The starting design is a 113-residue nanobody (VHH) modelled against a HicA family toxin from a type II toxin-antitoxin system of Chloroflexota. It sits on a patch of loops and neighboring helices, using framework residues as well as all three CDRs. All structures and binding changes here come from computer prediction, with nothing measured at the bench.

Target sequence: MHVACHGASTKYAELARKLRRLGCYFTRYGAGSHEMWRNPATGKQSPIAYHATKEIGPKLLSRILRQLGIDREDFDQA

Starting nanobody: QVQLVESGGGLVQPGRSLRLSCAASGYISRGVYIAWYRQAPGKQRELVASIGGSGRAYYADSVKGRFTISRDNGKNTVYLQMNSLKPEDTAVYYCNVPALEYWGQGTQVTVSS

The two are predicted to dock like this:
């Protein structure tokens, strides 16, 4: 769990929570503060840069979901 | 607790079809993916297909175009339609909910001439 002085980016925390509800999980750290996440339902992985103070934009979110093989509607409902 | 029961396996000739069913007892939330895996003797279990709450499906390259996964949320059941079966599809097939790591007991599919 990461805590920041301004209530931590809810965008990252929300992304992580929804990914876990869909069955995805963190596997290891990568270079440059990247976290490697895997979706066992598709066998796919995506690097997710952790930035406590930055939001995840819609284009980056779409890329992460595509790389994990997650339908956007399933993510929104998670 | 969720329990998963696979059915529909059997012995078939190459080129034939089978339809597997995965019936879940207990609650499975919407959006959660349900997947089919298979394991042949002496090999690691491998992902075959999966389907999310929206109905969007994923397929392993080895089965694309031959297998179709579908979901009946009203009956809490997932199906795997397996067409154009090959001897290499011989395996025990398991359904699983990856988010909850629940596994069924498996159903044997044997494709042999």
């Amino acid at each position: 769990m990461h805590v920041a002085c301004h209530g931590a980016s809810t965008k990252y925390a929300e992304l992580a929570r929804k990914l876990r509800r869909l069955g995805c999980y963190f596997t290891r750290y990568g270079a440059g503060s990247h976290e490697m996440w895997r979706n066992p339902a598709t066998g796919k992985q995506s690097p997710i840069a952790y930035h406590a103070t930055k939001e995840i934009g819609p284009k980056l979110l779409s890329r992460i979901l595509r790389q994990l093989g997650i339908d956007r509607e399933d993510f929104d409902q998670a | 607790q969720v329990q998963l029961v696979e059915s529909g396996g059997g012995l078939v000739q190459p080129g034939r079809s089978l339809r597997l069913s995965c019936a879940a007892s207990g609650y499975i939330s919407r959006g959660v993916y349900i997947a089919w895996y298979r394991q042949a003797p002496g090999k690691q279990r491998e992902l075959v297909a999966s389907i999310g709450g929206s109905g969007r499906a994923y397929y392993a390259d080895s089965v694309k175009g031959r297998f179709t996964i579908s979901r009946d949320n009203g009956k809490n059941t997932v199906y795997l339609q397996m067409n154009s079966l090959k001897p290499e599809d011989t395996a025990v097939y398991y359904c699983n909910v990856p988010a909850l790591e629940y596994w069924g007991q498996g159903t044997q599919v044997t494709v042999s001439s």

Residues are numbered sequentially along each chain, not by an antibody scheme. On one side of the interface, the binder's Y37, L47, S50, Y58 and P98 gather around the target loop carrying P40, A41 and T42. On the other, G53, S54 and R56 of CDR2 meet the target's acidic pair, D71 and D74. The binder's Y33 spans the two, lying against target L22, A41 and D74 and hydrogen bonding to D74 and the backbone of D71.

## G52D

The CDR2 mutation G52D underperforms the starting design in silico. The glycine only grazes target D74, and the aspartate design cannot be placed on the target with confidence. A likely reason is repulsion, since the mutation brings a carboxylate to an already acidic patch.

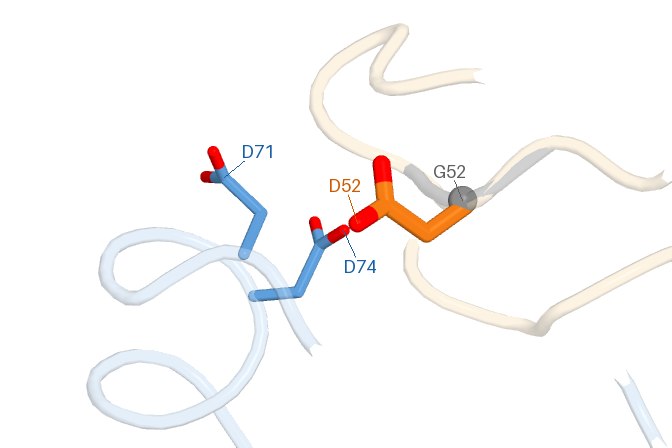
G52D laid onto the earlier design's pose, with the old side chain in gray, the new one in orange and target D71 and D74 in blue. These views use one predicted model apiece and draw its polar contacts as dashes; a bond that most other predictions lack is treated as absent in the text.

## Y33N

Y33N, in CDR1, is disfavored by the calculation relative to the start, and its pose is uncertain. Asparagine can still form hydrogen bonds, but it probably lacks the reach and the flat surface that let tyrosine touch target L22, A41, D71 and D74 at once.

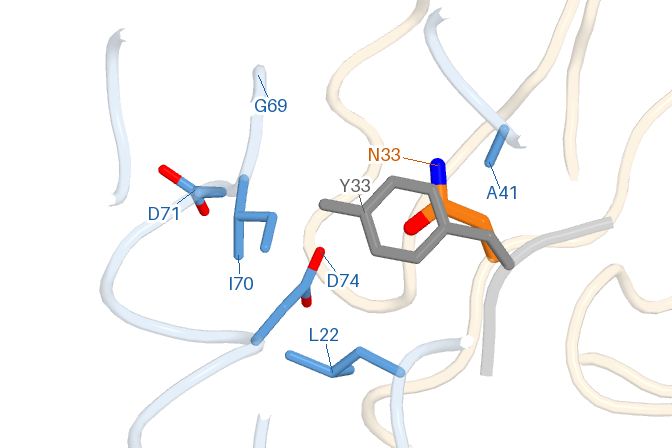
Y33N with target L22, A41, G69, I70, D71 and D74.

## S50R

In CDR2, S50R is predicted to destabilize the complex, so the start remains the running best. Serine rests against target A41 and hydrogen bonds to its backbone. No reliable arrangement emerges with arginine, which may be too long for a position so close to the target loop.

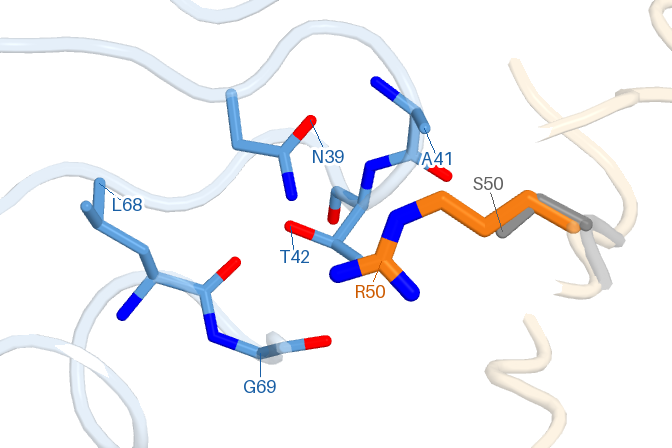
S50R laid onto the earlier design's pose, with target N39, A41, T42, L68 and G69.

## S54P

The design carrying S54P in CDR2 underperforms the start in silico. Serine hydrogen bonds to target D71 and D74 through its side chain, and to D74 through its backbone as well. Proline has neither a hydroxyl nor a backbone NH to donate, a plausible cause of the loss, though the new pose is too uncertain to confirm it.

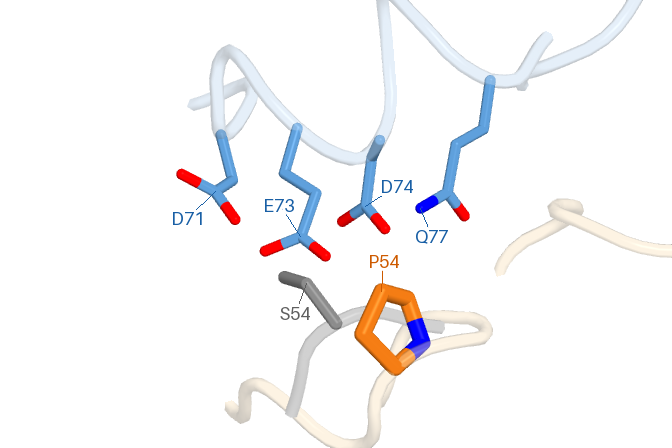
S54P with target D71, E73, D74 and Q77.

## G31N

G31N, in CDR1, is favored by the calculation over the start and becomes the running best. Glycine makes only glancing contact with target L22 and D74. Asparagine lies against Q77, in the target's last helix, and hydrogen bonds to its backbone. The gain seems to come from extending the interface with a polar side chain where there was none.

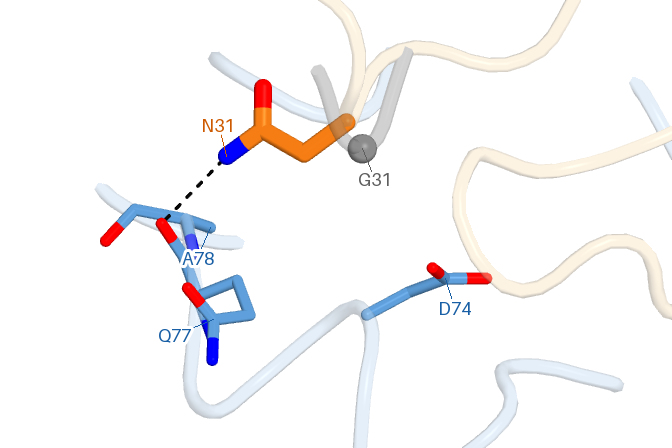
G31N with target D74, Q77 and A78.

## A99Y

Added to the G31N design, the CDR3 mutation A99Y is predicted to destabilize the complex severely. Alanine just brushes target R20, R21, L22 and G23, where a helix ends, and the tyrosine design has no dependable pose. Light contact need not mean spare room: the space may fit a methyl group but not a ring.

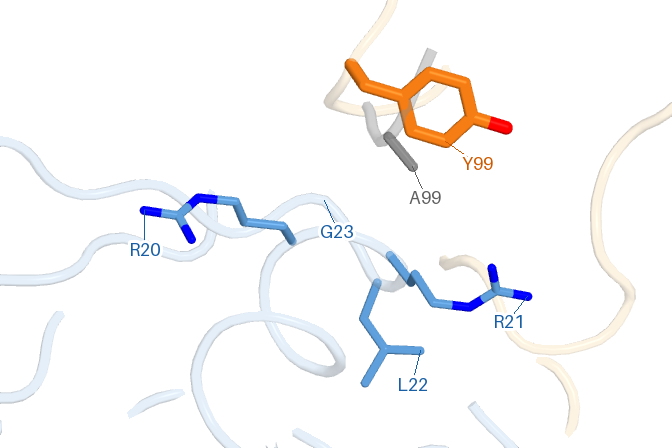
A99Y with target R20, R21, L22 and G23.

## G52K and A99Y

Pairing G52K in CDR2 with A99Y in CDR3 gives a design that greatly underperforms the running best in silico. Two small residues, lightly touching target D74 and the R20 to G23 stretch respectively, become large ones, and the binder's placement is unresolved. Lysine might seem a good partner for D74, but A99Y is very costly alone, so the lysine's own effect cannot be read.

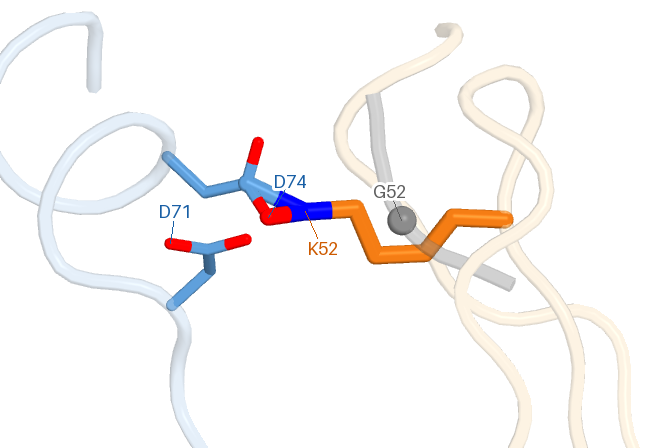
G52K with target D71 and D74.

## G52S

G52S, in CDR2, is predicted to stabilize the complex and joins G31N in the running best. Where glycine hardly reaches target D74, serine hydrogen bonds to it. The binder's Y33 also shifts, giving up its contacts with target D74 and the D71 backbone and bonding to the backbone of G69. Set beside G52D, this suggests that the position suits a small, neutral donor facing the carboxylate.

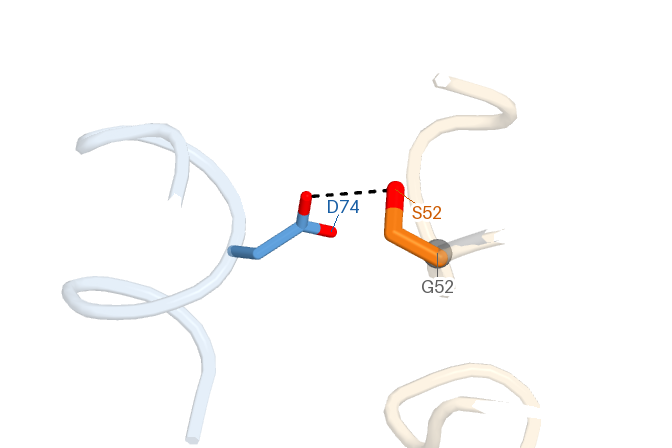
G52S with target D74.

## A99D

A99D, in CDR3, is strongly disfavored by the calculation against the running best. Alanine's faint contacts include target R20 and R21, so an acid could in principle form a salt bridge, yet the design finds no trustworthy pose. The added size, or the cost of stripping water from a poorly paired charge, may outweigh any attraction.

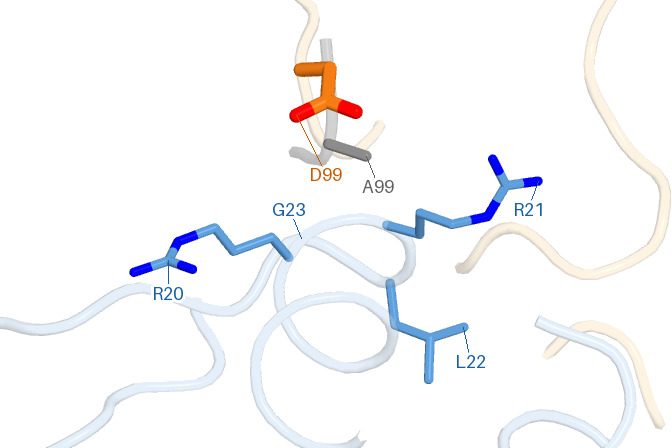
A99D with target R20, R21, L22 and G23.

## S54I and A99L

Together, S54I in CDR2 and A99L in CDR3 underperform the running best by a wide margin in silico. At this stage S54 lies against target E73 and bonds to D74 through both backbone and side chain, while A99 still skims R20 to G23. Isoleucine removes the hydroxyl, and leucine adds bulk beside the target helix. Either could be responsible, and there is no firm pose to inspect.

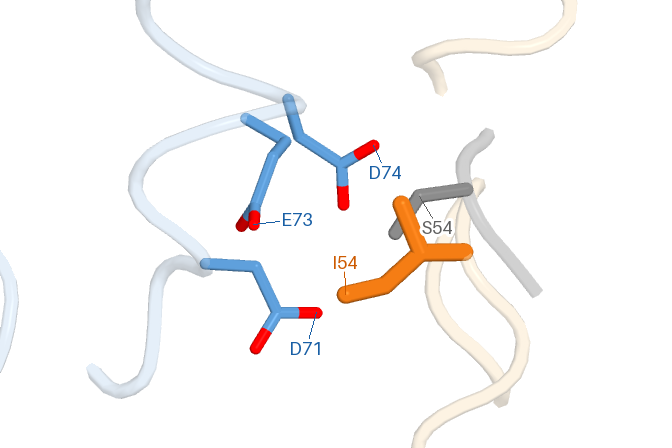
S54I with target D71, E73 and D74.

## S54Q

The CDR2 mutation S54Q is predicted to destabilize the complex and is not kept. Glutamine lies against target D71, E73 and D74 and retains a side-chain hydrogen bond to D74, but the bond from the binder's backbone is gone. Elsewhere, binder N31 gains contact with target D74 and a bond to its backbone, binder S52 switches from D74 to D71, and binder Y33 leaves target L22. The new contacts apparently do not repay the disturbance to the arrangement that serine supports.

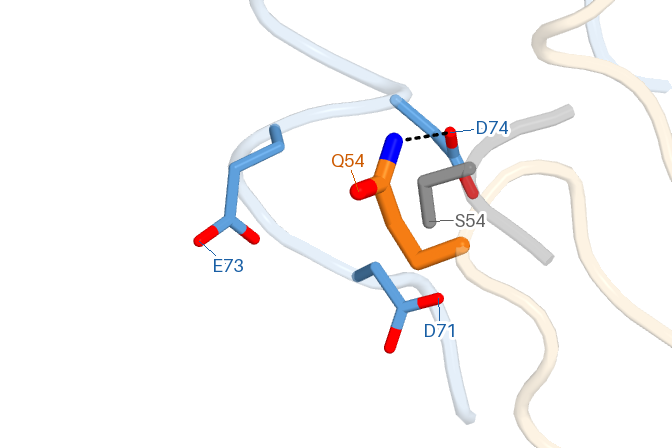
S54Q with target D71, E73 and D74.

## Y33W

With Y33W in CDR1, the design is heavily disfavored by the calculation. In the running best, tyrosine sits against target L22 and A41 and hydrogen bonds to the G69 backbone. The tryptophan design cannot be positioned reliably. Aromatic character alone seems insufficient, perhaps because the indole is wider and lacks the hydroxyl.

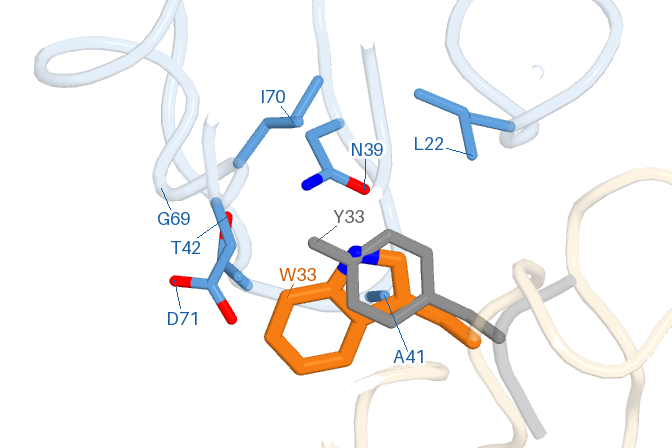
Y33W with target L22, N39, A41, T42, G69, I70 and D71.

## Y33T

Y33T, at the same CDR1 position, greatly underperforms the running best in silico. Threonine scarcely reaches target A41 and makes neither the L22 contact nor the bond to G69. The binder's G53 also loses its backbone hydrogen bond to target D74. With asparagine and tryptophan, this points to a need for tyrosine's particular length, shape and polar tip.

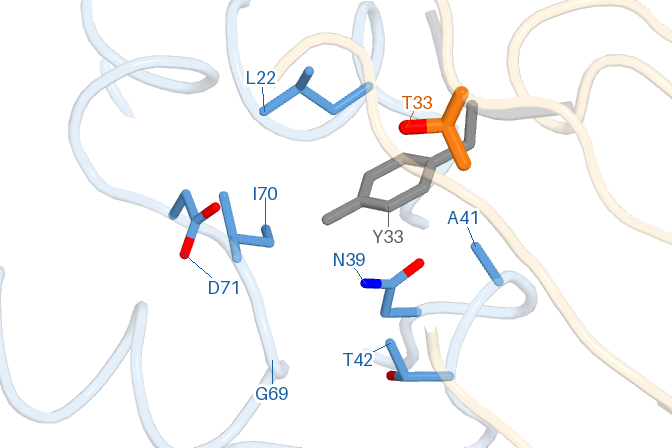
Y33T with target L22, N39, A41, T42, G69, I70 and D71.

## P98R

The CDR3 mutation P98R is predicted to destabilize the complex sharply compared with the running best. Proline nestles against target P40 and A41, a small nonpolar surface that suits its ring. Arginine leaves the pose undetermined. A long, charged side chain probably fits this surface poorly, and removing proline may also loosen CDR3.

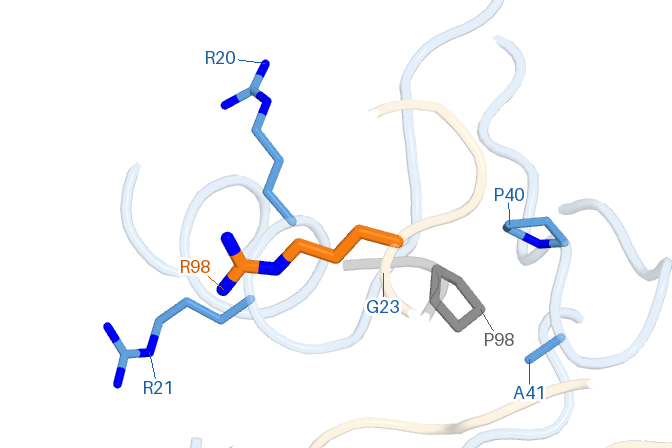
P98R with target R20, R21, G23, P40 and A41.

## I34T

I34T, in CDR1, outperforms the running best in silico and is carried forward with G31N and G52S. Neither isoleucine nor threonine touches the target consistently, so the contacts do not explain the gain. An indirect effect on the neighboring binder residue Y33 is possible but is only a guess.

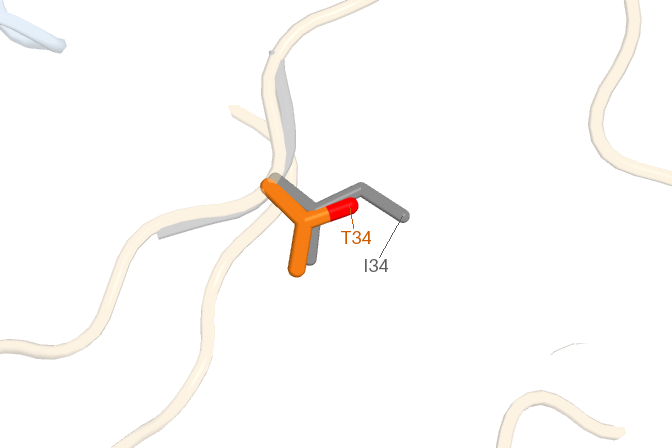
I34T, with no target residue close enough to be drawn.

## R56D and Y58P

R56D and Y58P, both in CDR2, are together strongly disfavored by the calculation. In the running best, R56 lies against target D71 in a salt bridge, and Y58 rests on target T42 and bonds to its backbone. The double mutant has no credible pose. Aspartate would set like charges face to face, while proline removes the aromatic side chain and may distort the strand, but their shares of the loss cannot be separated.

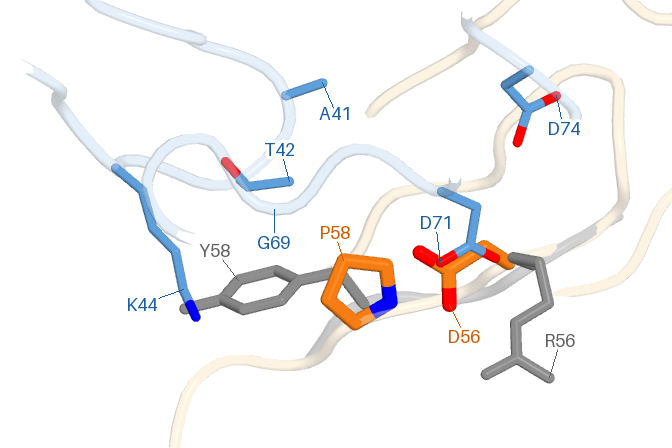
R56D and Y58P laid onto the earlier design's pose, with target A41, T42, K44, G69, D71 and D74.

## S29R and G53P

Combining S29R in CDR1 with G53P in CDR2 is predicted to stabilize the complex, and both enter the running best. S29 has no lasting contact with the target, whereas arginine lies along target R21 and hydrogen bonds to its backbone, despite bringing two positive charges close. G53 by now only grazes target D74, and proline packs against it, while binder S54 loses contact with target E73. The gain could reflect arginine's reach, proline's packing and stiffness, or both, since neither mutation is tested alone.

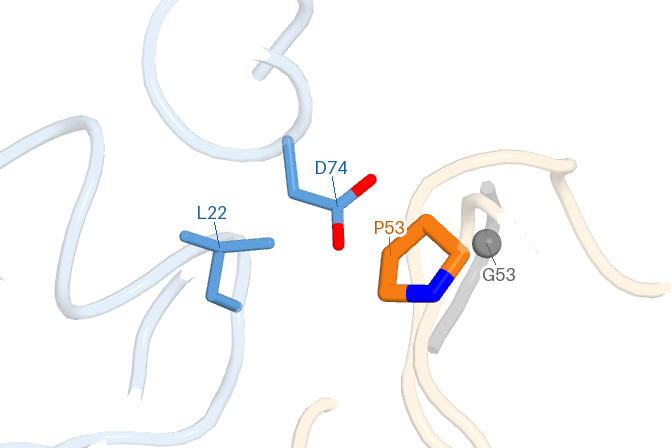
G53P with target L22 and D74.

## The final design

The best design overall carries S29R, G31N, I34T, G52S and G53P. It far outperforms the start in silico, and its interface is predicted with confidence.

Final nanobody: QVQLVESGGGLVQPGRSLRLSCAASGYIRRNVYTAWYRQAPGKQRELVASISPSGRAYYADSVKGRFTISRDNGKNTVYLQMNSLKPEDTAVYYCNVPALEYWGQGTQVTVSS

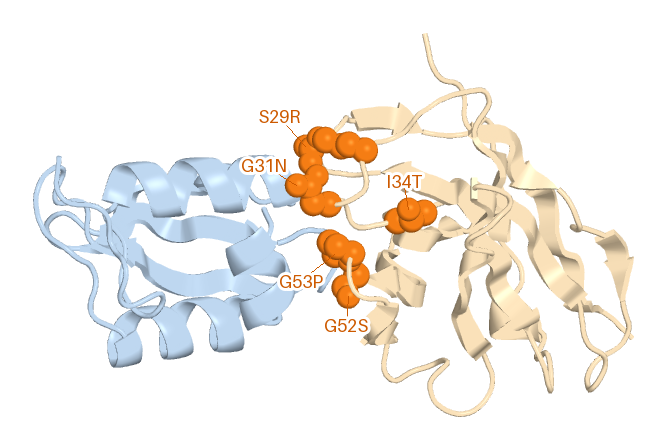
The whole final complex, with the target in pale blue, the binder in pale orange and the side chains that differ from the start as orange spheres.

## What this target wants from a binder

At the target's acidic patch, the predictions favor compact side chains and hydrogen bond donors. Binder S52 and S54 bond to target D74, P53 packs against it, and R56 supplies a positive partner for target D71. Designs that put an acid at binder position 52 or 56, or replace S54, all fare worse, although R56D and S54I appear only alongside other mutations.

Around the target's P40 to T42 loop, the modelled interface rests on close packing and bonds to backbone. Binder position 33 favors tyrosine, which touches target L22 and A41 and bonds to G69, over both smaller and larger replacements. Position 50 favors the small serine, and position 98 proline, over arginine. Binder Y37 bonds to the backbone of target P40, L47 covers target A41 and T42, and Y58 rests on target T42 and G69, now bonding to the G69 backbone. None of these three is varied alone.

Binder position 99 is best left small. Its alanine ends up against target L22, and every design with tyrosine, aspartate or leucine there is strongly disfavored.

CDR1 offers more freedom on either side of Y33. The calculation favors asparagine at 31, although its contact with target Q77 is not among the final design's main ones, threonine at 34 for reasons that remain unclear, and arginine at 29 in company with P53. Overall, the predictions favor adding polar contacts around the existing core while avoiding negative charge near target D71 and D74 and extra bulk at binder positions 33, 50, 98 and 99.